Engineer: The target is a putative tail fiber protein, gp53-like C-terminal domain, from Lachnospiraceae. Its sequence: MLIFVIFNYIKYKKNAELNHNLGFEYGVDDNRYYKKYNNGLLEMWGSVVIDKSSGYGTITFPMDYANKAFRVFATQCYNSSAVPVMICSAQQQSTSTCIIYGRTHDGKTPSVNTTVWWNSIGYWKV
The binder is an antibody Fv with a heavy chain (HC) and a light chain (LC), each numbered sequentially along its own sequence. The starting template: VH: QVQLKQSGPGLVQPSQSLSITCTVSGFSLTQYGVHWVRQSPGKGLEWLGVILSNGETKYNTPFTSRLSINKDNSKSQVFFKMNSLQSNDTAIYYCARPYTLTRYAFAYWGQGTLVTVSA VL: DILLTQSPVILSVSPGERVSFSCRASQSVEIYLHWYQQRTNGSPRLLIKYASQSMDGIPSRFSGSGSGTDFTLSINSVESEDIADYYCQQDVNGLATFGAGTKLELK

Modelled complex:
């Protein structure tokens, strides 16, 4: 009982210190959003257009990740027309950029230039 | 809309100091750094330095002893000062803002200030 | 220090021709190579960032390619408004370095 109570108290104090140290800077750069945490975490999000001819668009981050270990998630911005659903994939190109590919379920490029929303997470320092 | 407007003297005597003010609008000096670039017939485009969003400065090596960049965030003004001008300092001086917060792709430029160092 | 070498110094072409501007770095700059256009009496205008990404409002006839040390700016059909000087610039190592430029002129 006492050992379990002490262990849970130590765990609680560590979580409280982590939460206290998660101060961040928030901003917008050309409709691209960032949340830069003091502990080194970085989240960024925005939109990018998938070009109908090439089937991709390139994200230019408002600031650099420390390395290419960041992850990007993207989904089609549906705007109420009968536009076919598109699947997105992401390729880290550099610490400053990420390529988003868009394809319909049958592997074709979109019929029109198509906006996707993206979200990313990684580190600005390690 | 991002704009950078420059003011300052165009004619400077040898060995005197050059002062140029860059007044910015459409962005905050607490978010973006402002860079200085000159263009001369002899050396083309030369990056001179930057004042970063946090107020730190970085100067290109040949200019470290005579270049001073300061700012007033509340007035949206950046102050460029270079001492001991010689005739080869005759150039067009620009302030510029990068496209992102961390890289130096200069998307926005001031109109330039022609500085002539007379004999 | 990273040196950028632009070639040729002058390009003379007829309207409608394809032209290519070369920029070579003395060491790798990865994709961090940017292209500028400067018309007479104008400030530099950022055309292409990160080797290949066109800025908004740049005509589609402009394109950039390359990575590492060898970079190319291309105009696939030159127009009279394209008469200008063209500069490359790198930003690796927390510094900015410009090439000496290539002058584009019409025959």
């Amino acid at each position: 009982m006492l050992i379990f109570v002490i262990f849970n108290y130590i765990k609680y104090k560590k979580n409280a210190e982590l939460n206290h140290n998660l101060g961040f800077e928030y901003g917008v750069d050309d409709n691209r959003y960032y949340k830069k945490y003091n502990n080194g975490l970085l989240e960024m999000w925005g939109s990018v257009v998938i070009d109908k001819s090439s089937g991709y668009g390139t994200i230019t981050f408002p600031m650099d990740y420390a390395n290419k270990a960041f992850r990007v998630f993207a989904t089609q911005c549906y705007n109420s027309s009968a536009v076919p659903v598109m699947i997105c994939s992401a390729q880290q190109q550099s610490t400053s950029t990420c390529i988003i590919y868009g394809r319909t379920h049958d592997g074709k490029t979109p019929s029109v230039n198509t906006t996707v929303w993206w979200n990313s997470i990684g580190y600005w320092k390690v | 809309q991002v704009q950078l407007k420059q003011s300052g003297p165009g004619l400077v005597q040898p060995s005197q100091s050059l002062s140029i003010t860059c007044t910015v609008s459409g962005f905050s000096l607490t978010q973006y750094g402002v860079h200085w670039v000159r263009q001369s017939p002899g050396k083309g485009l030369e990056w001179l330095g930057v004042i970063l969003s946090n107020g730190e400065t970085k100067y290109n090596t040949p200019f470290t002893s005579r270049l001073s960049i300061n700012k007033d965030n509340s007035k949206s003004q950046v102050f460029f000062k270079m001492n001991s001008l010689q005739s080869n300092d005759t150039a067009i001086y620009y302030c510029a803002r990068p496209y992102t917060l961390t890289r130096y792709a200069f998307a926005y430029w001031g109109q330039g200030t022609l500085v002539t160092v007379s004999a | 220090d990273i040196l950028l070498t632009q070639s040729p110094v002058i390009l003379s072409v007829s309207p409608g021709e394809r032209v290519s501007f070369s920029c070579r770095a003395s060491q790798s700059v990865e994709i961090y190579l940017h292209w500028y256009q400067q018309r007479t009496n104008g400030s530099p205008r950022l055309l292409i960032k990160y080797a290949s990404q066109s800025m908004d409002g740049i005509p589609s006839r402009f394109s950039g390619s390359g990575s590492g040390t060898d970079f190319t700016l291309s105009i696939n059909s030159v127009e009279s408004e394209d008469i200008a000087d063209y500069y490359c610039q790198q930003d690796v190592n927390g510094l900015a370095t410009f090439g000496a430029g290539t002058k584009l002129e019409l025959k």
Where does it sit on the target?

Analyst: On a patch of strands and loops. No laboratory measurements stand behind this; structures and binding effects alike are computational predictions. The target offers three acids (Asp29, Asp30 and Asp64), small polar residues (Thr58, Thr60, Ser94, Thr95, Ser96 and Thr97), and a less polar area around Tyr34, Pro62 and Met63. In the starting model, HC CDR1 and CDR3 cover the acids and the less polar area, while the LC lies mostly over the threonines and serines.

Engineer: The first variant is HC Tyr99Phe + LC Tyr32Lys. What do the two tyrosines do in the template?

Analyst: HC Tyr99, in CDR-H3, hydrogen-bonds to target Asp30 and packs against target Arg32 and Thr60. LC Tyr32, in CDR-L1, hydrogen-bonds to target Thr95 and Ser96 and also packs on Ser96.

Engineer: And the outcome?

Analyst: The predicted effect is strongly negative, so the template stays as it is. The model finds no reliable placement for either new side chain. Phenylalanine keeps the ring but lacks the hydroxyl that could bond to Asp30, which probably hurts. With two edits made together, the blame can't be divided.

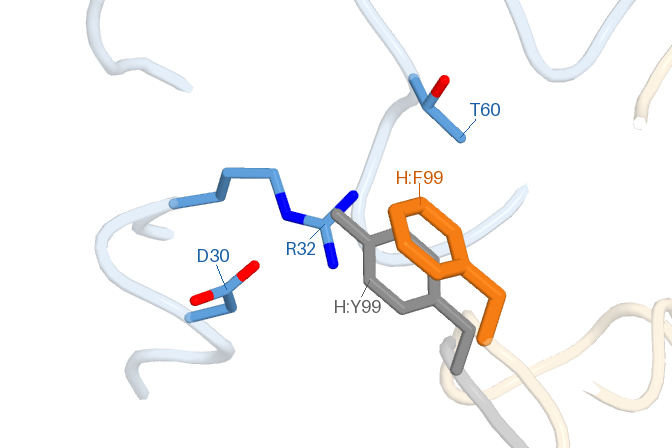
HC Tyr99Phe beside target Asp30, Arg32 and Thr60, with the old side chain in gray, the new one in orange and the target's residues in blue. The close-ups each come from a single predicted structure, whose polar contacts are dashed; only those that persist from model to model count as bonds in the text.

Engineer: Next, HC Leu101Met. Leu101 is in CDR-H3, packing on target Tyr34 and Met63, and its backbone hydrogen-bonds with the backbone of target Pro62. Does methionine help?

Analyst: The predicted effect is positive, and Met101 joins the template. It repeats all of leucine's contacts. Elsewhere, HC Arg97 gains a salt bridge with target Asp29, and HC Thr102 now packs on target Asp64. A flexible, nonpolar side chain seems to suit this area, though the direct contacts alone don't explain the gain.

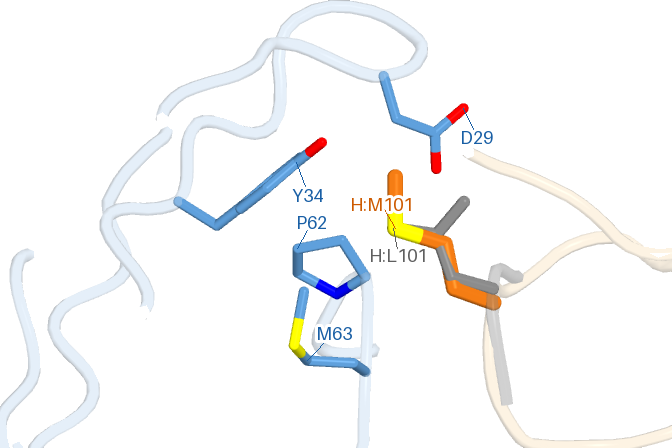
HC Leu101Met with target Asp29, Tyr34, Pro62 and Met63.

Engineer: HC Arg103His, also in CDR-H3. The arginine forms a salt bridge with target Asp64 and a hydrogen bond to target Ser96. Can histidine stand in?

Analyst: Not fully: the predicted effect is negative, and Arg103 remains. His103 still hydrogen-bonds to both Asp64 and Ser96, but the salt bridge is gone. Histidine is mostly uncharged at neutral pH, so weaker attraction to the acid is the likely reason. HC Arg97 also ends up near target Arg32, a pairing of like charges.

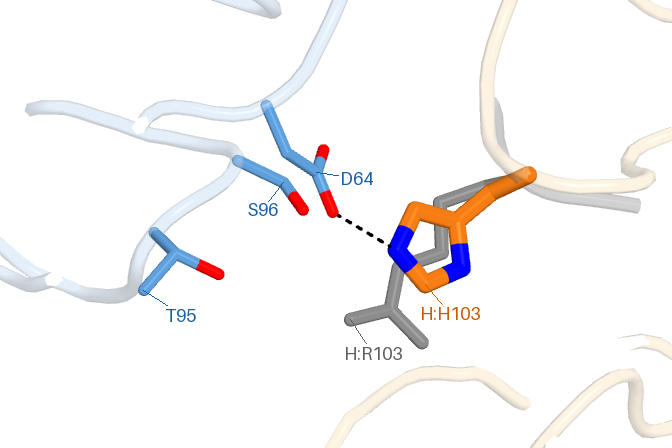
HC Arg103His with target Asp64, Thr95 and Ser96.

Engineer: LC Tyr32Ala tests one of the first tyrosines by itself. It still bonds to target Thr95 and Ser96 and packs on Ser96. What happens when the side chain is cut back?

Analyst: The predicted effect is negative, and the tyrosine is kept. Ala32 makes no lasting contact with the target. LC Ile31 picks up packing on target Gln93, while HC Thr102 loses its packing on Asp64. Alanine has neither ring nor hydroxyl, so the loss of both is a sensible explanation.

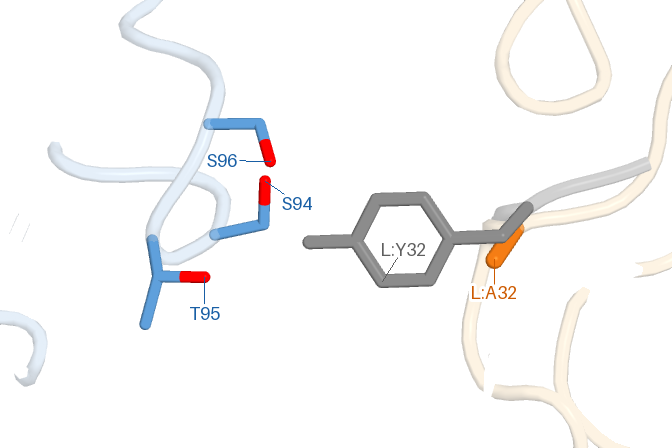
LC Tyr32Ala with target Ser94, Thr95 and Ser96.

Engineer: HC Thr102Arg puts a positive charge in CDR-H3 near an acid. The threonine packs on target Met63 and Asp64, and its side chain hydrogen-bonds to Asp64 at both the backbone and the side chain. Does the charge pay off?

Analyst: No, the predicted effect is strongly negative, and Thr102 stays. The bound arrangement is no longer predicted with confidence, so Arg102's contacts can't be trusted. Arginine is far larger than threonine, and a lack of room is a plausible cause; a nearby acid doesn't make every position right for a positive charge.

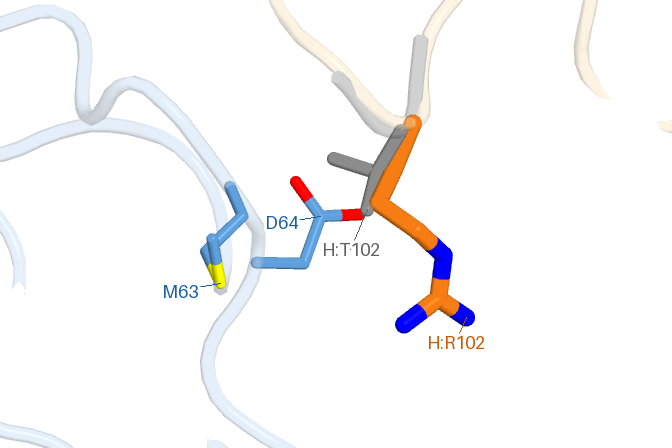
HC Thr102Arg with target Met63 and Asp64.

Engineer: LC Tyr32Leu returns to CDR-L1. The tyrosine's contacts are the same hydrogen bonds to target Thr95 and Ser96, plus packing on Ser96. Would a bulky nonpolar residue do better than alanine?

Analyst: It does not. The predicted effect is strongly negative, and Tyr32 survives again. No dependable position emerges for Leu32. Leucine has bulk but can't hydrogen-bond through its side chain, which likely counts against it beside a threonine and a serine.

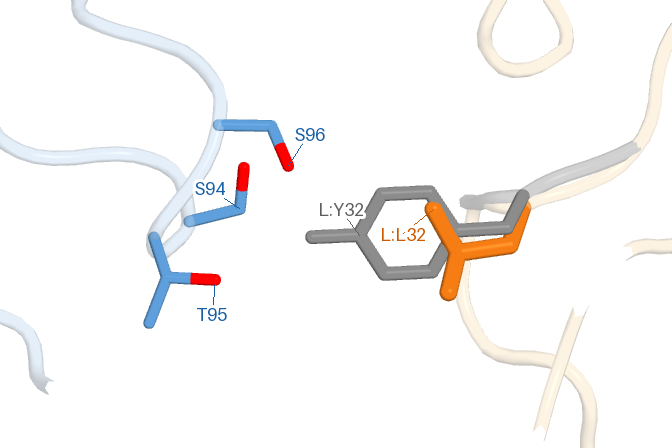
LC Tyr32Leu, laid onto the earlier design's pose, with target Ser94, Thr95 and Ser96.

Engineer: HC Tyr32Trp is in CDR-H1. The tyrosine hydrogen-bonds to target Asp29 and packs on it. Is a larger ring worth the risk to that bond?

Analyst: Here the predicted effect is strongly positive, and Trp32 enters the template. It packs on Asp29 without the hydrogen bond. Around it, the HC Gln31 side chain gains a hydrogen bond to the backbone of target Tyr26, and HC Tyr99 packs on Asp30. There are costs: LC Tyr32 loses its bond to Thr95, and LC Asp56 lies near target Asp30, acid against acid. The broader aromatic surface may help, but the listed contacts don't fully account for so large a gain.

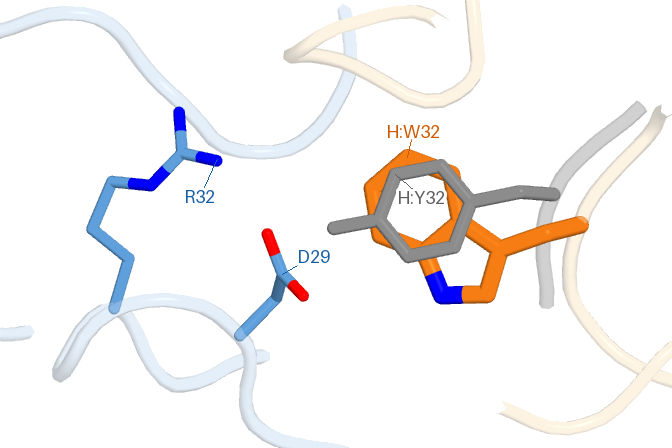
HC Tyr32Trp with target Asp29 and Arg32.

Engineer: Its neighbor next: HC Gln31Ile. Gln31 hydrogen-bonds to target Glu25 and Tyr34, and to the backbone of target Tyr26. What does isoleucine do there?

Analyst: The predicted effect is negative, so Gln31 remains. Ile31 only grazes Glu25 and Tyr34. Its side chain can't form hydrogen bonds, which probably explains the loss in a spot where glutamine makes several.

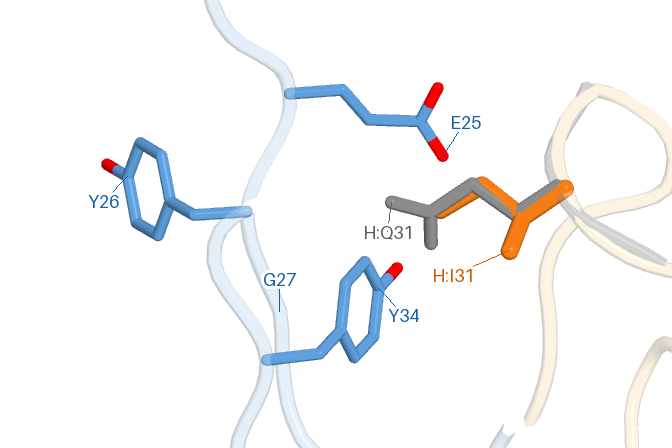
HC Gln31Ile with target Glu25, Tyr26, Gly27 and Tyr34.

Engineer: LC Ile31Trp, in CDR-L1. The isoleucine has only slight contact with target Gln93, Ser94 and Thr97, so there might be something to gain. Is there?

Analyst: The predicted effect is strongly negative, and Ile31 holds its place. Trp31 does pack on Ser94, yet HC Arg103 loses its packing and salt bridge with Asp64 and its hydrogen bond to Ser96. The likely reading is that tryptophan's bulk disturbs the fit, costing more than its own contact brings.

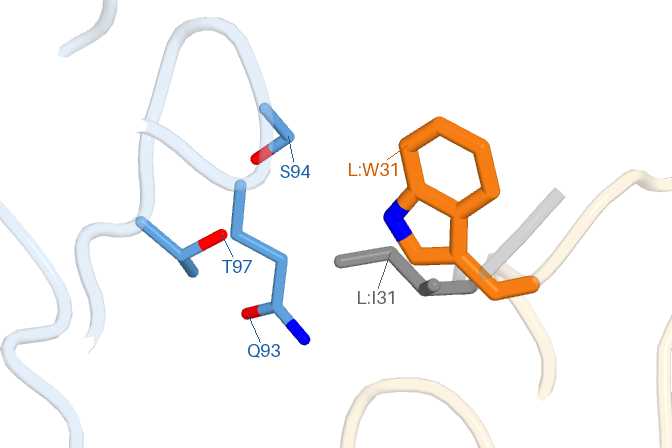
LC Ile31Trp with target Gln93, Ser94 and Thr97.

Engineer: HC Tyr99Gly strips a CDR-H3 side chain. Tyr99 hydrogen-bonds to target Asp30, packs on Asp30, Arg32 and Thr60, and uses its own backbone for a hydrogen bond to Arg32. How much depends on the side chain?

Analyst: A good deal, it appears: the predicted effect is strongly negative, and Tyr99 is retained. The model gives no trustworthy pose for Gly99. Glycine could offer only the backbone bond, so losing the ring and hydroxyl is the probable cause.

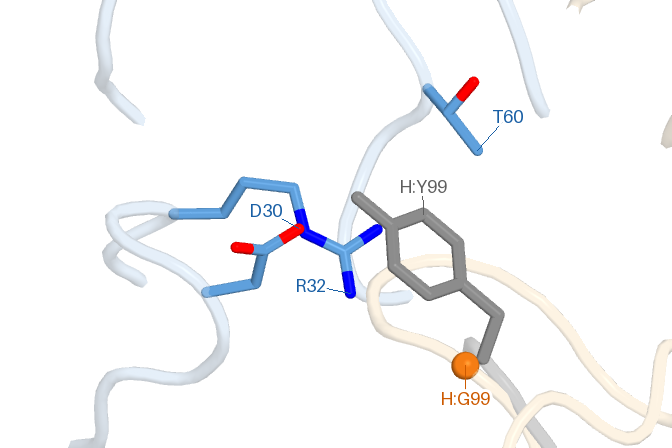
HC Tyr99Gly, laid onto the earlier design's pose, with target Asp30, Arg32 and Thr60.

Engineer: HC Arg103Lys + LC Ile31Pro. Arg103 packs on and salt-bridges target Asp64 and hydrogen-bonds to Ser96; Ile31 lightly touches Gln93, Ser94 and Thr97. Is keeping the positive charge enough?

Analyst: Not in this pairing. The predicted effect is strongly negative, and neither edit is adopted. Both new residues lack a reliable placement. Proline restricts the backbone and may upset the CDR-L1 loop, but nothing here separates its effect from that of lysine.

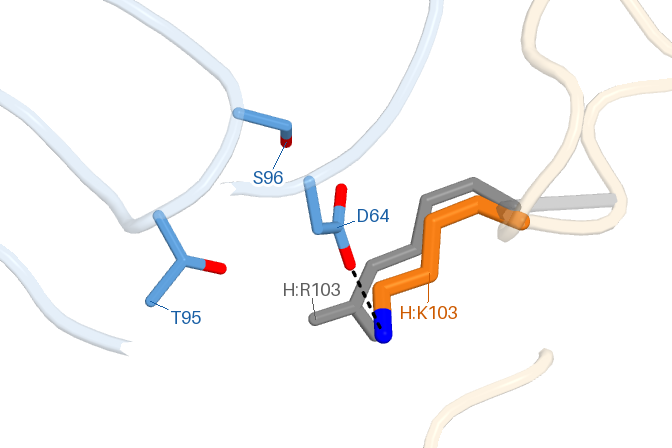
HC Arg103Lys with target Asp64, Thr95 and Ser96.

Engineer: LC Ile31Leu is a gentler edit at the same CDR-L1 position, with the same faint contacts to target Gln93, Ser94 and Thr97. Does it matter?

Analyst: Hardly: the predicted effect is neutral, and the template keeps isoleucine. Leu31 packs on Gln93, and LC Tyr50 gains packing on Ser96. The two residues are close in size and equally nonpolar, which fits the flat result.

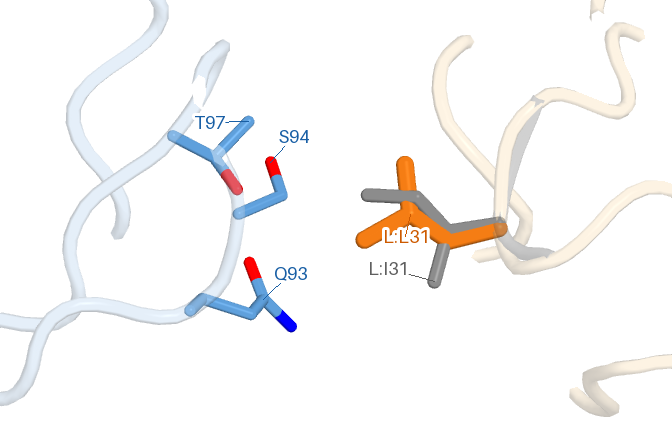
LC Ile31Leu with target Gln93, Ser94 and Thr97.

Engineer: LC Lys49Tyr + LC Gly94Lys. Lys49, a framework residue, packs on target Thr60; Gly94, in CDR-L3, has no steady contact with the target. What does the pair do?

Analyst: The predicted effect is positive, and both edits are carried forward. Tyr49 packs on Thr60 and adds a hydrogen bond to it, while Lys94 still makes no steady contact. LC Tyr50 gains packing on Ser96, but HC Arg103 loses its bond to Ser96 and LC Gln53 its bond to Thr60. Tyrosine's ring and hydroxyl suit a threonine, though the two edits' shares remain unknown.

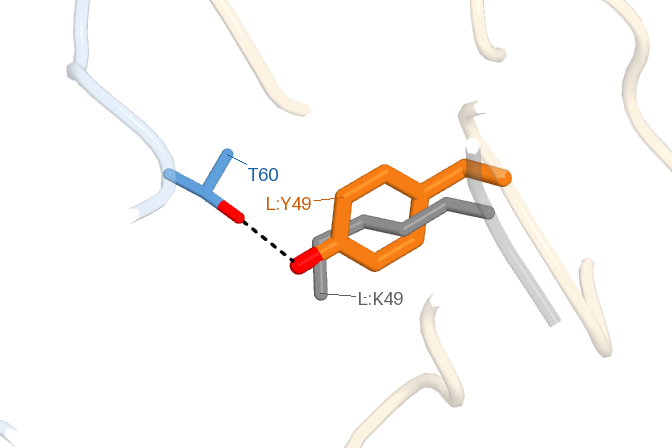
LC Lys49Tyr with target Thr60.

Engineer: HC Tyr99Ser keeps a hydroxyl but drops the ring. The tyrosine's contacts are as before: a hydrogen bond to target Asp30, packing on Asp30, Arg32 and Thr60, and a backbone bond to Arg32. Is a hydroxyl sufficient?

Analyst: Evidently not: the predicted effect is strongly negative, and Tyr99 stays. Ser99 can't be placed with confidence. Serine is too short to replace the ring's packing, which is the likely reason.

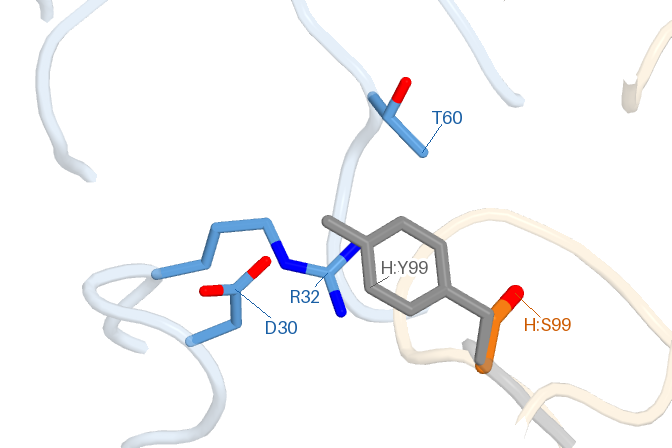
HC Tyr99Ser, laid onto the earlier design's pose, with target Asp30, Arg32 and Thr60.

Engineer: Which design is the overall best, then?

Analyst: The template left after the last variant. It carries HC Tyr32Trp, HC Leu101Met, LC Lys49Tyr and LC Gly94Lys, and its predicted effect relative to the start is strongly positive. The final sequence: VH: QVQLKQSGPGLVQPSQSLSITCTVSGFSLTQWGVHWVRQSPGKGLEWLGVILSNGETKYNTPFTSRLSINKDNSKSQVFFKMNSLQSNDTAIYYCARPYTMTRYAFAYWGQGTLVTVSA VL: DILLTQSPVILSVSPGERVSFSCRASQSVEIYLHWYQQRTNGSPRLLIYYASQSMDGIPSRFSGSGSGTDFTLSINSVESEDIADYYCQQDVNKLATFGAGTKLELK

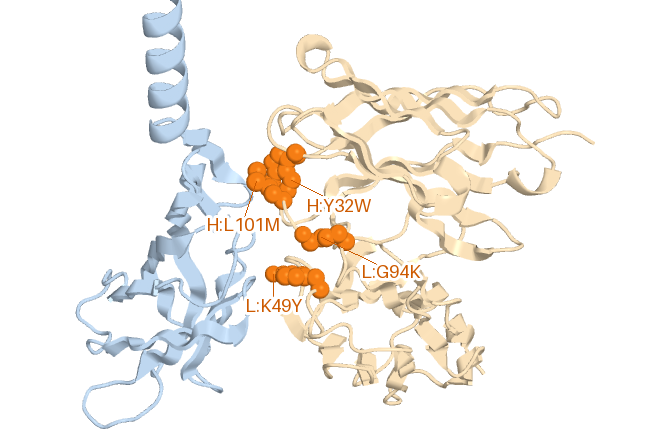
The whole final complex, with the target in pale blue, the binder in pale orange, and the side chains that differ from the start as orange spheres.

Engineer: What does this target want from a binder?

Analyst: The predictions favor a tyrosine at HC 99, ring and hydroxyl together, over Asp30, Arg32 and Thr60; glycine and serine both fail there, and phenylalanine fails in a paired variant. They favor arginine at HC 103 facing Asp64: histidine is weaker, and lysine is tested only alongside a proline. HC 102 wants to stay a small, polar threonine. HC 31 needs a side chain that can hydrogen-bond, HC 32 a broad aromatic over Asp29, and HC 101 a flexible nonpolar one by Tyr34 and Met63.

On the LC, position 32 favors tyrosine near Ser96, since alanine and leucine both lose out. Position 31 tolerates isoleucine or leucine but not tryptophan. Tyrosine at 49 looks promising against Thr60, with the doubt that it arrives together with Lys94. What to avoid is bulk forced into tight spots, nonpolar side chains where hydrogen bonds are being made, and the loss of positive charge opposite Asp64. LC Asp56, close to target Asp30, remains an untested weak point.